Reading a nanobody interface with a DUF3703 protein

An arginine on a helix near the target's N-terminus marks this site, offering a positive charge among small alanines. The target is a DUF3703 domain-containing protein from Actinomycetota, and the binder is a nanobody. All structures and outcomes here are computed, not measured.

Target sequence: MNADSARRRAAYRTERDRARRAFAEDDGSAGWRHLERAHVLAQPDAIPHIGSHIAMLRRALIERDPGEAAGQVLRALLAGPASVTGRIPTGNDGRARTPLSERMPIPDDLAPVLPNLPAGQSESSRKRQNG

Starting nanobody, numbered sequentially along its chain: QVQLQESGGGLVQPGGSLRLSCSASGSISSAIVMGWYRQALGKQRELVANITPGGSTYYIDSVKGRFTISRDNAKNMVYLQMNSLKPEDTAVYFCNALMPDPSRGGQLYDYWGQGTQVTVSS

Co-folded model of the target and the binder:
Amino acid sequence: MNADSARRRAAYRTERDRARRAFAEDDGSAGWRHLERAHVLAQPDAIPHIGSHIAMLRRALIERDPGEAAGQVLRALLAGPASVTGRIPTGNDGRARTPLSERMPIPDDLAPVLPNLPAGQSESSRKRQNG
Amino acid sequence: QVQLQESGGGLVQPGGSLRLSCSASGSISSAIVMGWYRQALGKQRELVANITPGGSTYYIDSVKGRFTISRDNAKNMVYLQMNSLKPEDTAVYFCNALMPDPSRGGQLYDYWGQGTQVTVSS
Repeated sequence: MNADSARRRAAYRTERDRARRAFAEDDGSAGWRHLERAHVLAQPDAIPHIGSHIAMLRRALIERDPGEAAGQVLRALLAGPASVTGRIPTGNDGRARTPLSERMPIPDDLAPVLPNLPAGQSESSRKRQNG
Repeated sequence: QVQLQESGGGLVQPGGSLRLSCSASGSISSAIVMGWYRQALGKQRELVANITPGGSTYYIDSVKGRFTISRDNAKNMVYLQMNSLKPEDTAVYFCNALMPDPSRGGQLYDYWGQGTQVTVSS
């Protein structure tokens, strides 16, 4: 694993840990935000990508949210093939409410650890473009 | 702004051990990842090991089983225990932190120490 992938994997684990801590502190909003960020970081790599959806599934079951849970089962099954083929909707937050193939802005603070991005896909670039 | 300072480098015989320390001037809890890099004369800087705030670690294959990265969040310290040292481990070792910089709108920046020389002499 090269240095860029190693840093991305570390960033993914950091977001997963922050999500766990936020949920333990009963801050579900922050917890889900960190899971969504972890999903964005995980998309290029099959194993973390599947793991991010499993984490979202576990949380959906705890919260007794069957719509989210069902969506995460589907996404966990698709995550491996999507990552291996490189056909990932970059920036997708991974939530069941988000269309499966929707590309979304990359948070600016995550961009340094993700693969090269086309112009206009970062949250900052999209805001500037629409302004 | 965080300042990183390495210590513990030196001259050692093959098979020997050294422990590198990295002291941070501020909290490292916001760092996405911290790590050790090395740069041998005439070569590019390369990753050696990294560690997350939660303690997850990664090592390049050439040091796996010989080097151990650890951190002490309360003291804002990161360590690299280097055992079974080989001449090819000779390099300047740099501490690194990838963390938000509040003065730049929270954008992630790499912070680097000055480096500490490790020389493994046959």

That arginine, R7, begins in a salt bridge with binder D110 in CDR3, while CDR1 and CDR2 lie against target A6, A10, A11 and T14. Edits always name binder residues.

1. Does N50Q/L108H make a weaker binder than the starting design? No, it is predicted to be stronger. In CDR2, N50 only grazes the target, whereas the longer Q50 rests on target A6 and hydrogen-bonds to its backbone. In CDR3, H108 gives up leucine's contact with target D109, but binder Y109 now meets target D108 and D109, and binder L98 meets target P112. Either edit could be responsible, and both carry forward.

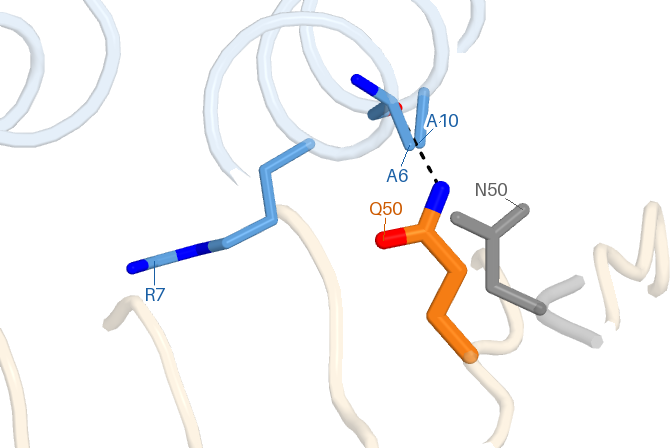
N50Q beside target A6, R7 and A10, with the old side chain gray, the new one orange and target residues blue. Here and below, any dashes link polar atoms that lie close in one sampled model; the text counts only contacts that most of the models share.

2. Does S29R/Q50N hurt binding? No, it is predicted to help greatly. In CDR1, R29 keeps serine's backbone hydrogen bond to target R18. The restored N50 keeps the hydrogen bond to target A6 without glutamine's packing. These contacts do not explain so large a gain. Both edits carry forward, so the best design so far differs from the start by S29R/L108H.

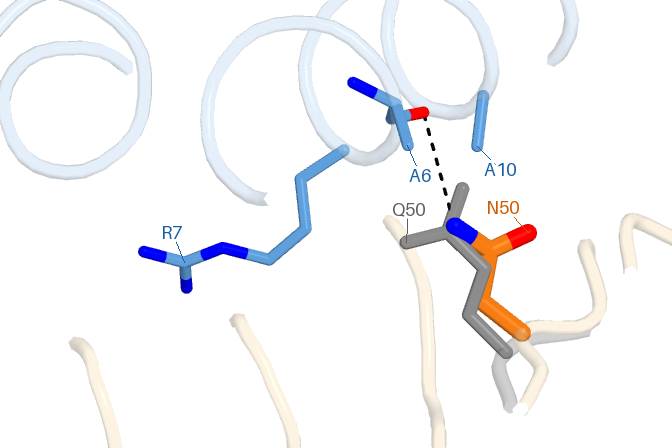
Q50N beside target A6, R7 and A10.

3. Is S56N/Y109R expected to enhance or reduce affinity? To reduce it sharply. In CDR2, N56 lies against target R13 as serine does. In CDR3, R109 retains target D109 but loses D108. Arginine might seem suited to two aspartates, yet the tyrosine ring may fit their surface better. Neither edit is kept.

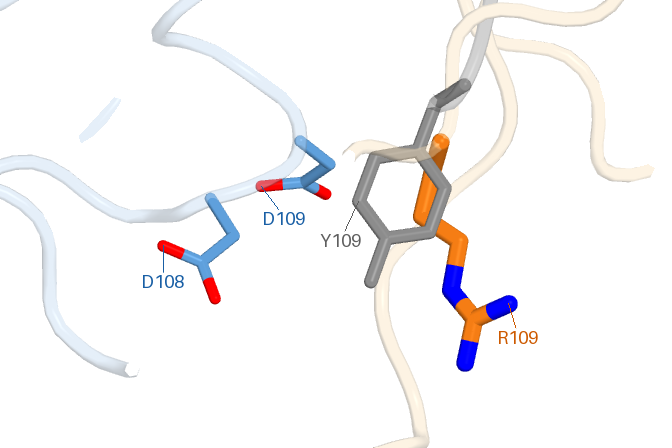
Y109R beside target D108 and D109.

4. So if we introduce T52G/S56N, does binding go down? Yes, predicted binding drops steeply, and both edits are discarded. In the best design so far, these CDR2 positions rest on target A10 and R13, respectively. The variant has no reliable placement, so its contacts are unknown. Glycine may remove useful packing and loosen the loop.

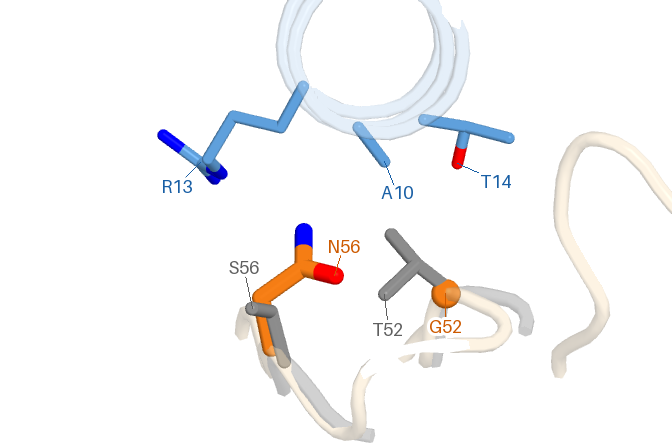
T52G/S56N beside target A10, R13 and T14.

5. Does I32Y/Y109K gain or lose affinity against the best design so far? It loses predicted affinity. In CDR1, I32 touches target A11, T14 and D109. Y32 keeps the first two and the backbone bond to T14, reaches target E15, R18 and L110, and hydrogen-bonds to target E15 and R37. However, K109 lets go of both target aspartates, binder R29 and A31 lose their backbone bonds to target R18, and binder L98 leaves target P112. The losses apparently outweigh the additions, and the pair is dropped.

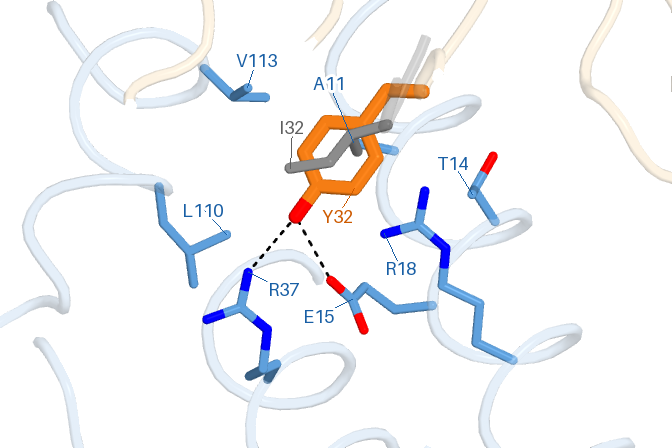
I32Y among target A11, T14, E15, R18, R37 and L110.

6. Would S56G/D110S bind more tightly or more loosely? Far more loosely, the prediction says, so neither edit stays. No dependable pose emerges. Serine lacks the charge that lets binder D110 pair with target R7, and glycine removes the side chain beside target R13. Either loss could matter.

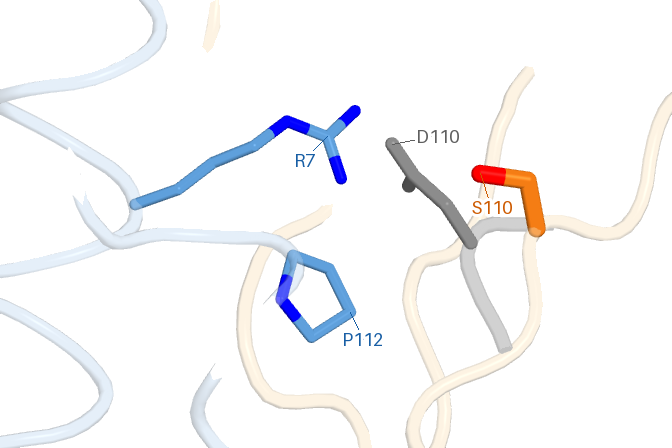
D110S beside target R7 and P112.

7. Can you tell whether S56L/L98F makes a weaker binder? It does, much weaker by prediction, and it is set aside. Both edits add bulk at existing contacts, in CDR2 against target R13 and in CDR3 against target P112. Crowding is plausible, but the modelled complex is too uncertain to show it.

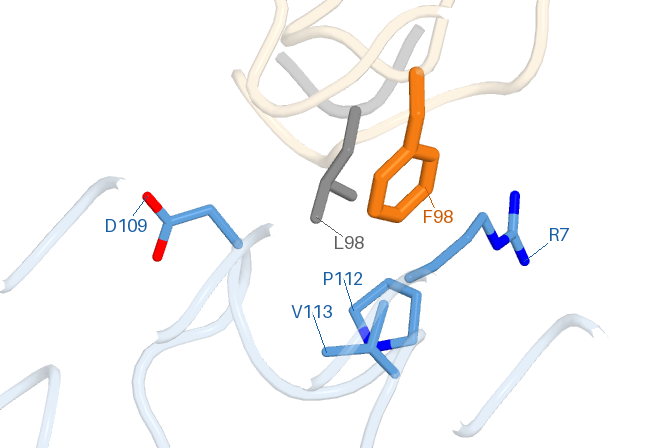
L98F beside target R7, D109, P112 and V113.

8. Does P100K/G106Y hurt binding? Yes, computed binding suffers badly, and the pair is left behind. In CDR3, P100 and G106 only brush target D109 and D108, respectively, and the variant cannot be placed reliably. Lost contacts explain little here. Proline restricts a backbone and glycine permits unusual turns, so these residues may shape the loop.

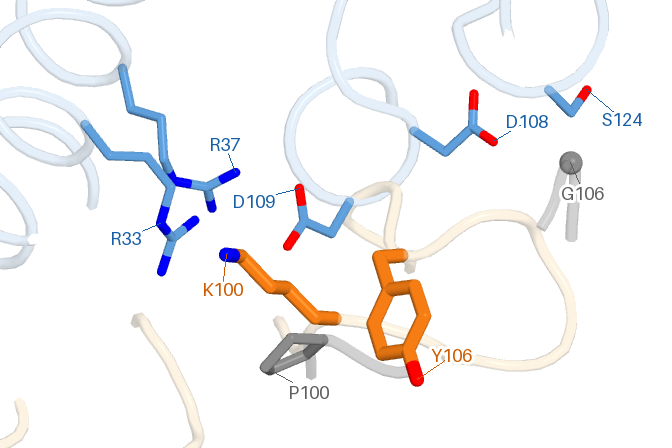
P100K/G106Y overlaid on the earlier pose, near target R33, R37, D108 and D109.

9. Should we expect P53Q/G106H to raise or lower affinity? We should expect a large fall. In CDR2, P53 sits against target T14, and glutamine replaces its compact ring with a flexible polar chain. Histidine replaces the CDR3 glycine near target D108. Either loop might be disturbed, though there is no trustworthy pose to inspect. Neither edit survives.

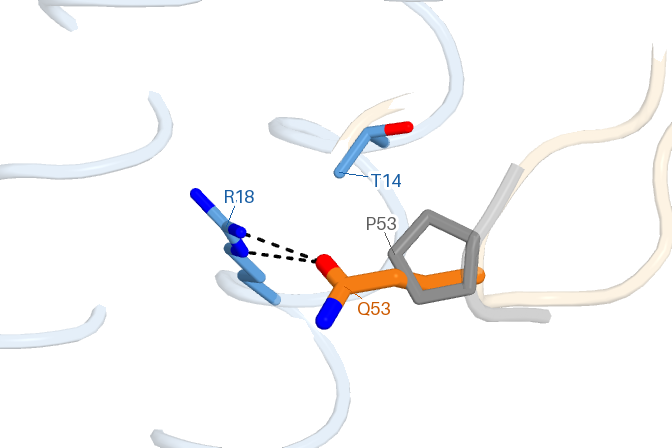
P53Q beside target T14 and R18.

10. If we make T52V/Y109F, does binding fall? Yes, it is predicted to fall a long way. Each edit removes a hydroxyl group. V52 still covers target A10, but F109 has no lasting contact where tyrosine meets target D108 and D109. Polarity may matter at either position, although neither original residue shows a hydrogen bond to the target. The best design so far stands.

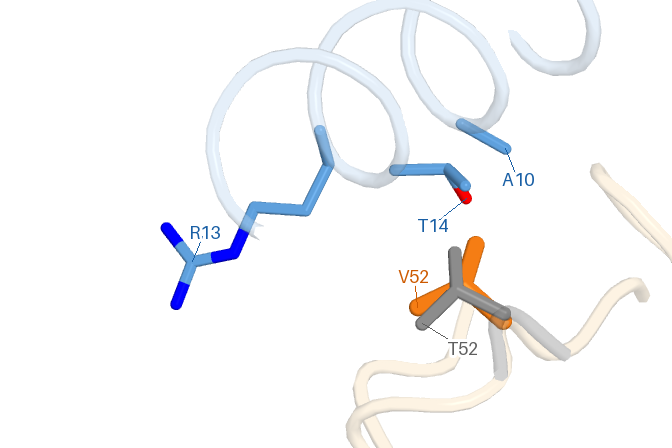
T52V beside target A10, R13 and T14.

11. Does Y58F/D110Y gain affinity or lose it? It loses a great deal in the calculation and is not retained. Beforehand, Y58 in CDR2 covers target M1 and A6, while binder D110 pairs with target R7 and touches P112. The new contacts are unresolved. Phenylalanine preserves the ring, so the lost charge is the likelier cause, though the pair cannot establish that.

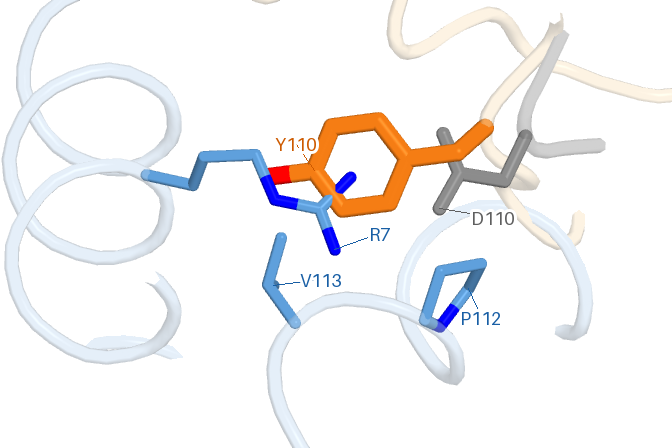
D110Y overlaid on the earlier pose, near target R7, P112 and V113.

12. Would you say Y109K/D110Y binds more tightly or more loosely? Much more loosely, as modelled, with no convincing placement. These CDR3 edits remove both the ring beside target D108 and D109 and the acid facing target R7, probably weakening neighboring supports together. Both are discarded.

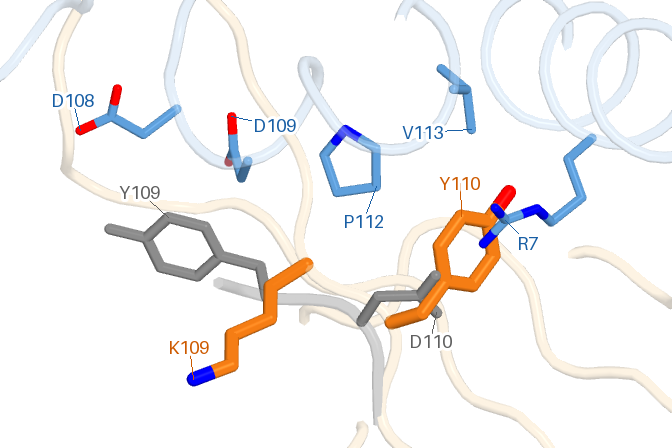
Y109K/D110Y overlaid on the earlier pose, near target R7, D108, D109 and P112.

13. Might T52I/Y58M make this a weaker binder? Yes, it is predicted to be far weaker. I52 keeps target A10 and adds R13, to which binder S56 now hydrogen-bonds. Meanwhile, M58 loses target M1 and only skims A6. A flexible methionine may be a poor substitute for the broad ring, and neither edit is adopted.

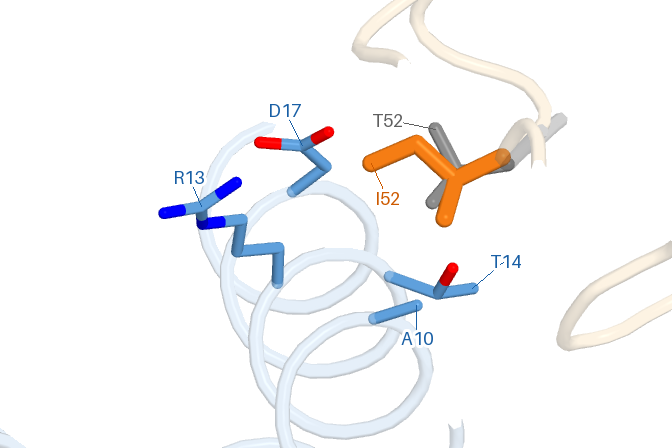
T52I beside target A10, R13, T14 and D17.

14. Does N50Y/Y109K harm binding? Yes, the predicted harm is large. Position 50 trades its hydrogen bond to the backbone of target A6 for one to that of R7, against which it also packs. K109 again holds neither target aspartate. The nanobody sits differently, perhaps to accommodate the bulky Y50, and the pair is dropped.

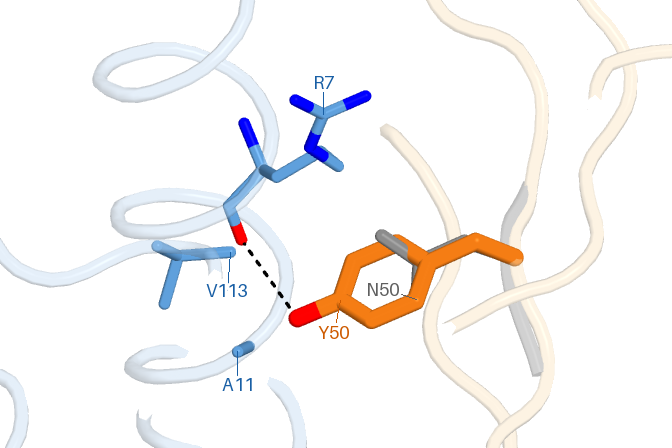
N50Y near target R7, A11 and V113, with the old binder overlaid on the new pose.

15. Does I32V/Y109E gain or lose affinity? It loses heavily in the prediction, and its placement is uncertain. Valine shortens the side chain lying against target A11, T14 and D109, while glutamate may be repelled by target D108 and D109. Neither edit is kept.

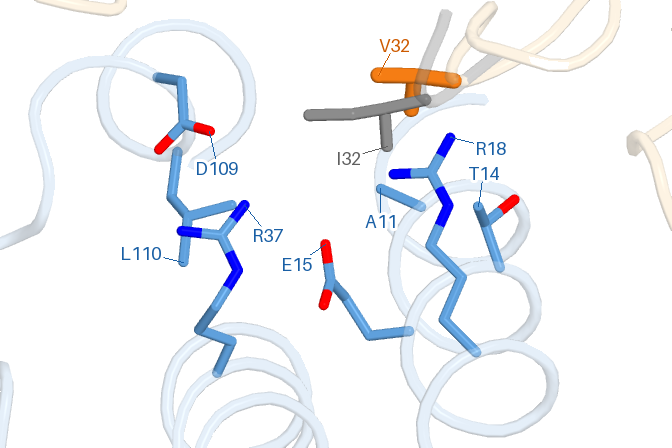
I32V among target A11, T14, D109 and L110.

The best design overall comes from trial 2 and carries S29R/L108H. It is predicted to bind far better than the start, with moderate confidence in the modelled interface.

Final sequence: QVQLQESGGGLVQPGGSLRLSCSASGSIRSAIVMGWYRQALGKQRELVANITPGGSTYYIDSVKGRFTISRDNAKNMVYLQMNSLKPEDTAVYFCNALMPDPSRGGQHYDYWGQGTQVTVSS

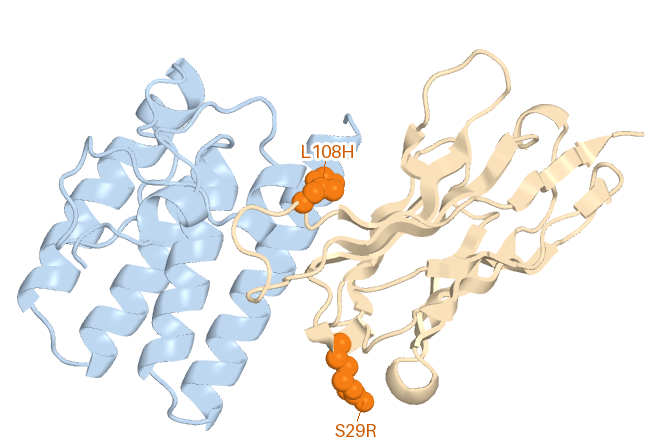
The final complex, with the target pale blue, the binder pale orange and the S29R/L108H side chains as orange spheres.

What does this target want from a binder? Because edits come in pairs, each preference is an inference. The predictions favor R29 and H108 together, although neither side chain shows a steady target contact. In CDR3, they favor an acidic D110 facing target R7, tyrosine at 109 against target D108 and D109, and an aliphatic L98 on target P112. In the framework, binder Y37 also hydrogen-bonds to target R7, and binder L47 covers target A3.

In CDR1, they favor a medium-sized hydrophobic I32 against target A11 and T14, with backbone bonds from binder R29 and A31 to target R18. In CDR2, they favor compact N50, T52, P53 and S56 against target A6, A10, T14 and R13, respectively, and the Y58 ring over target M1 and A6. They argue against removing the acid at binder 110, replacing binder Y109 even with a complementary charge, enlarging the compact CDR2 residues much, or exchanging the tested loop prolines and glycine. New contacts in one place do not ensure better predicted binding when established ones are lost elsewhere.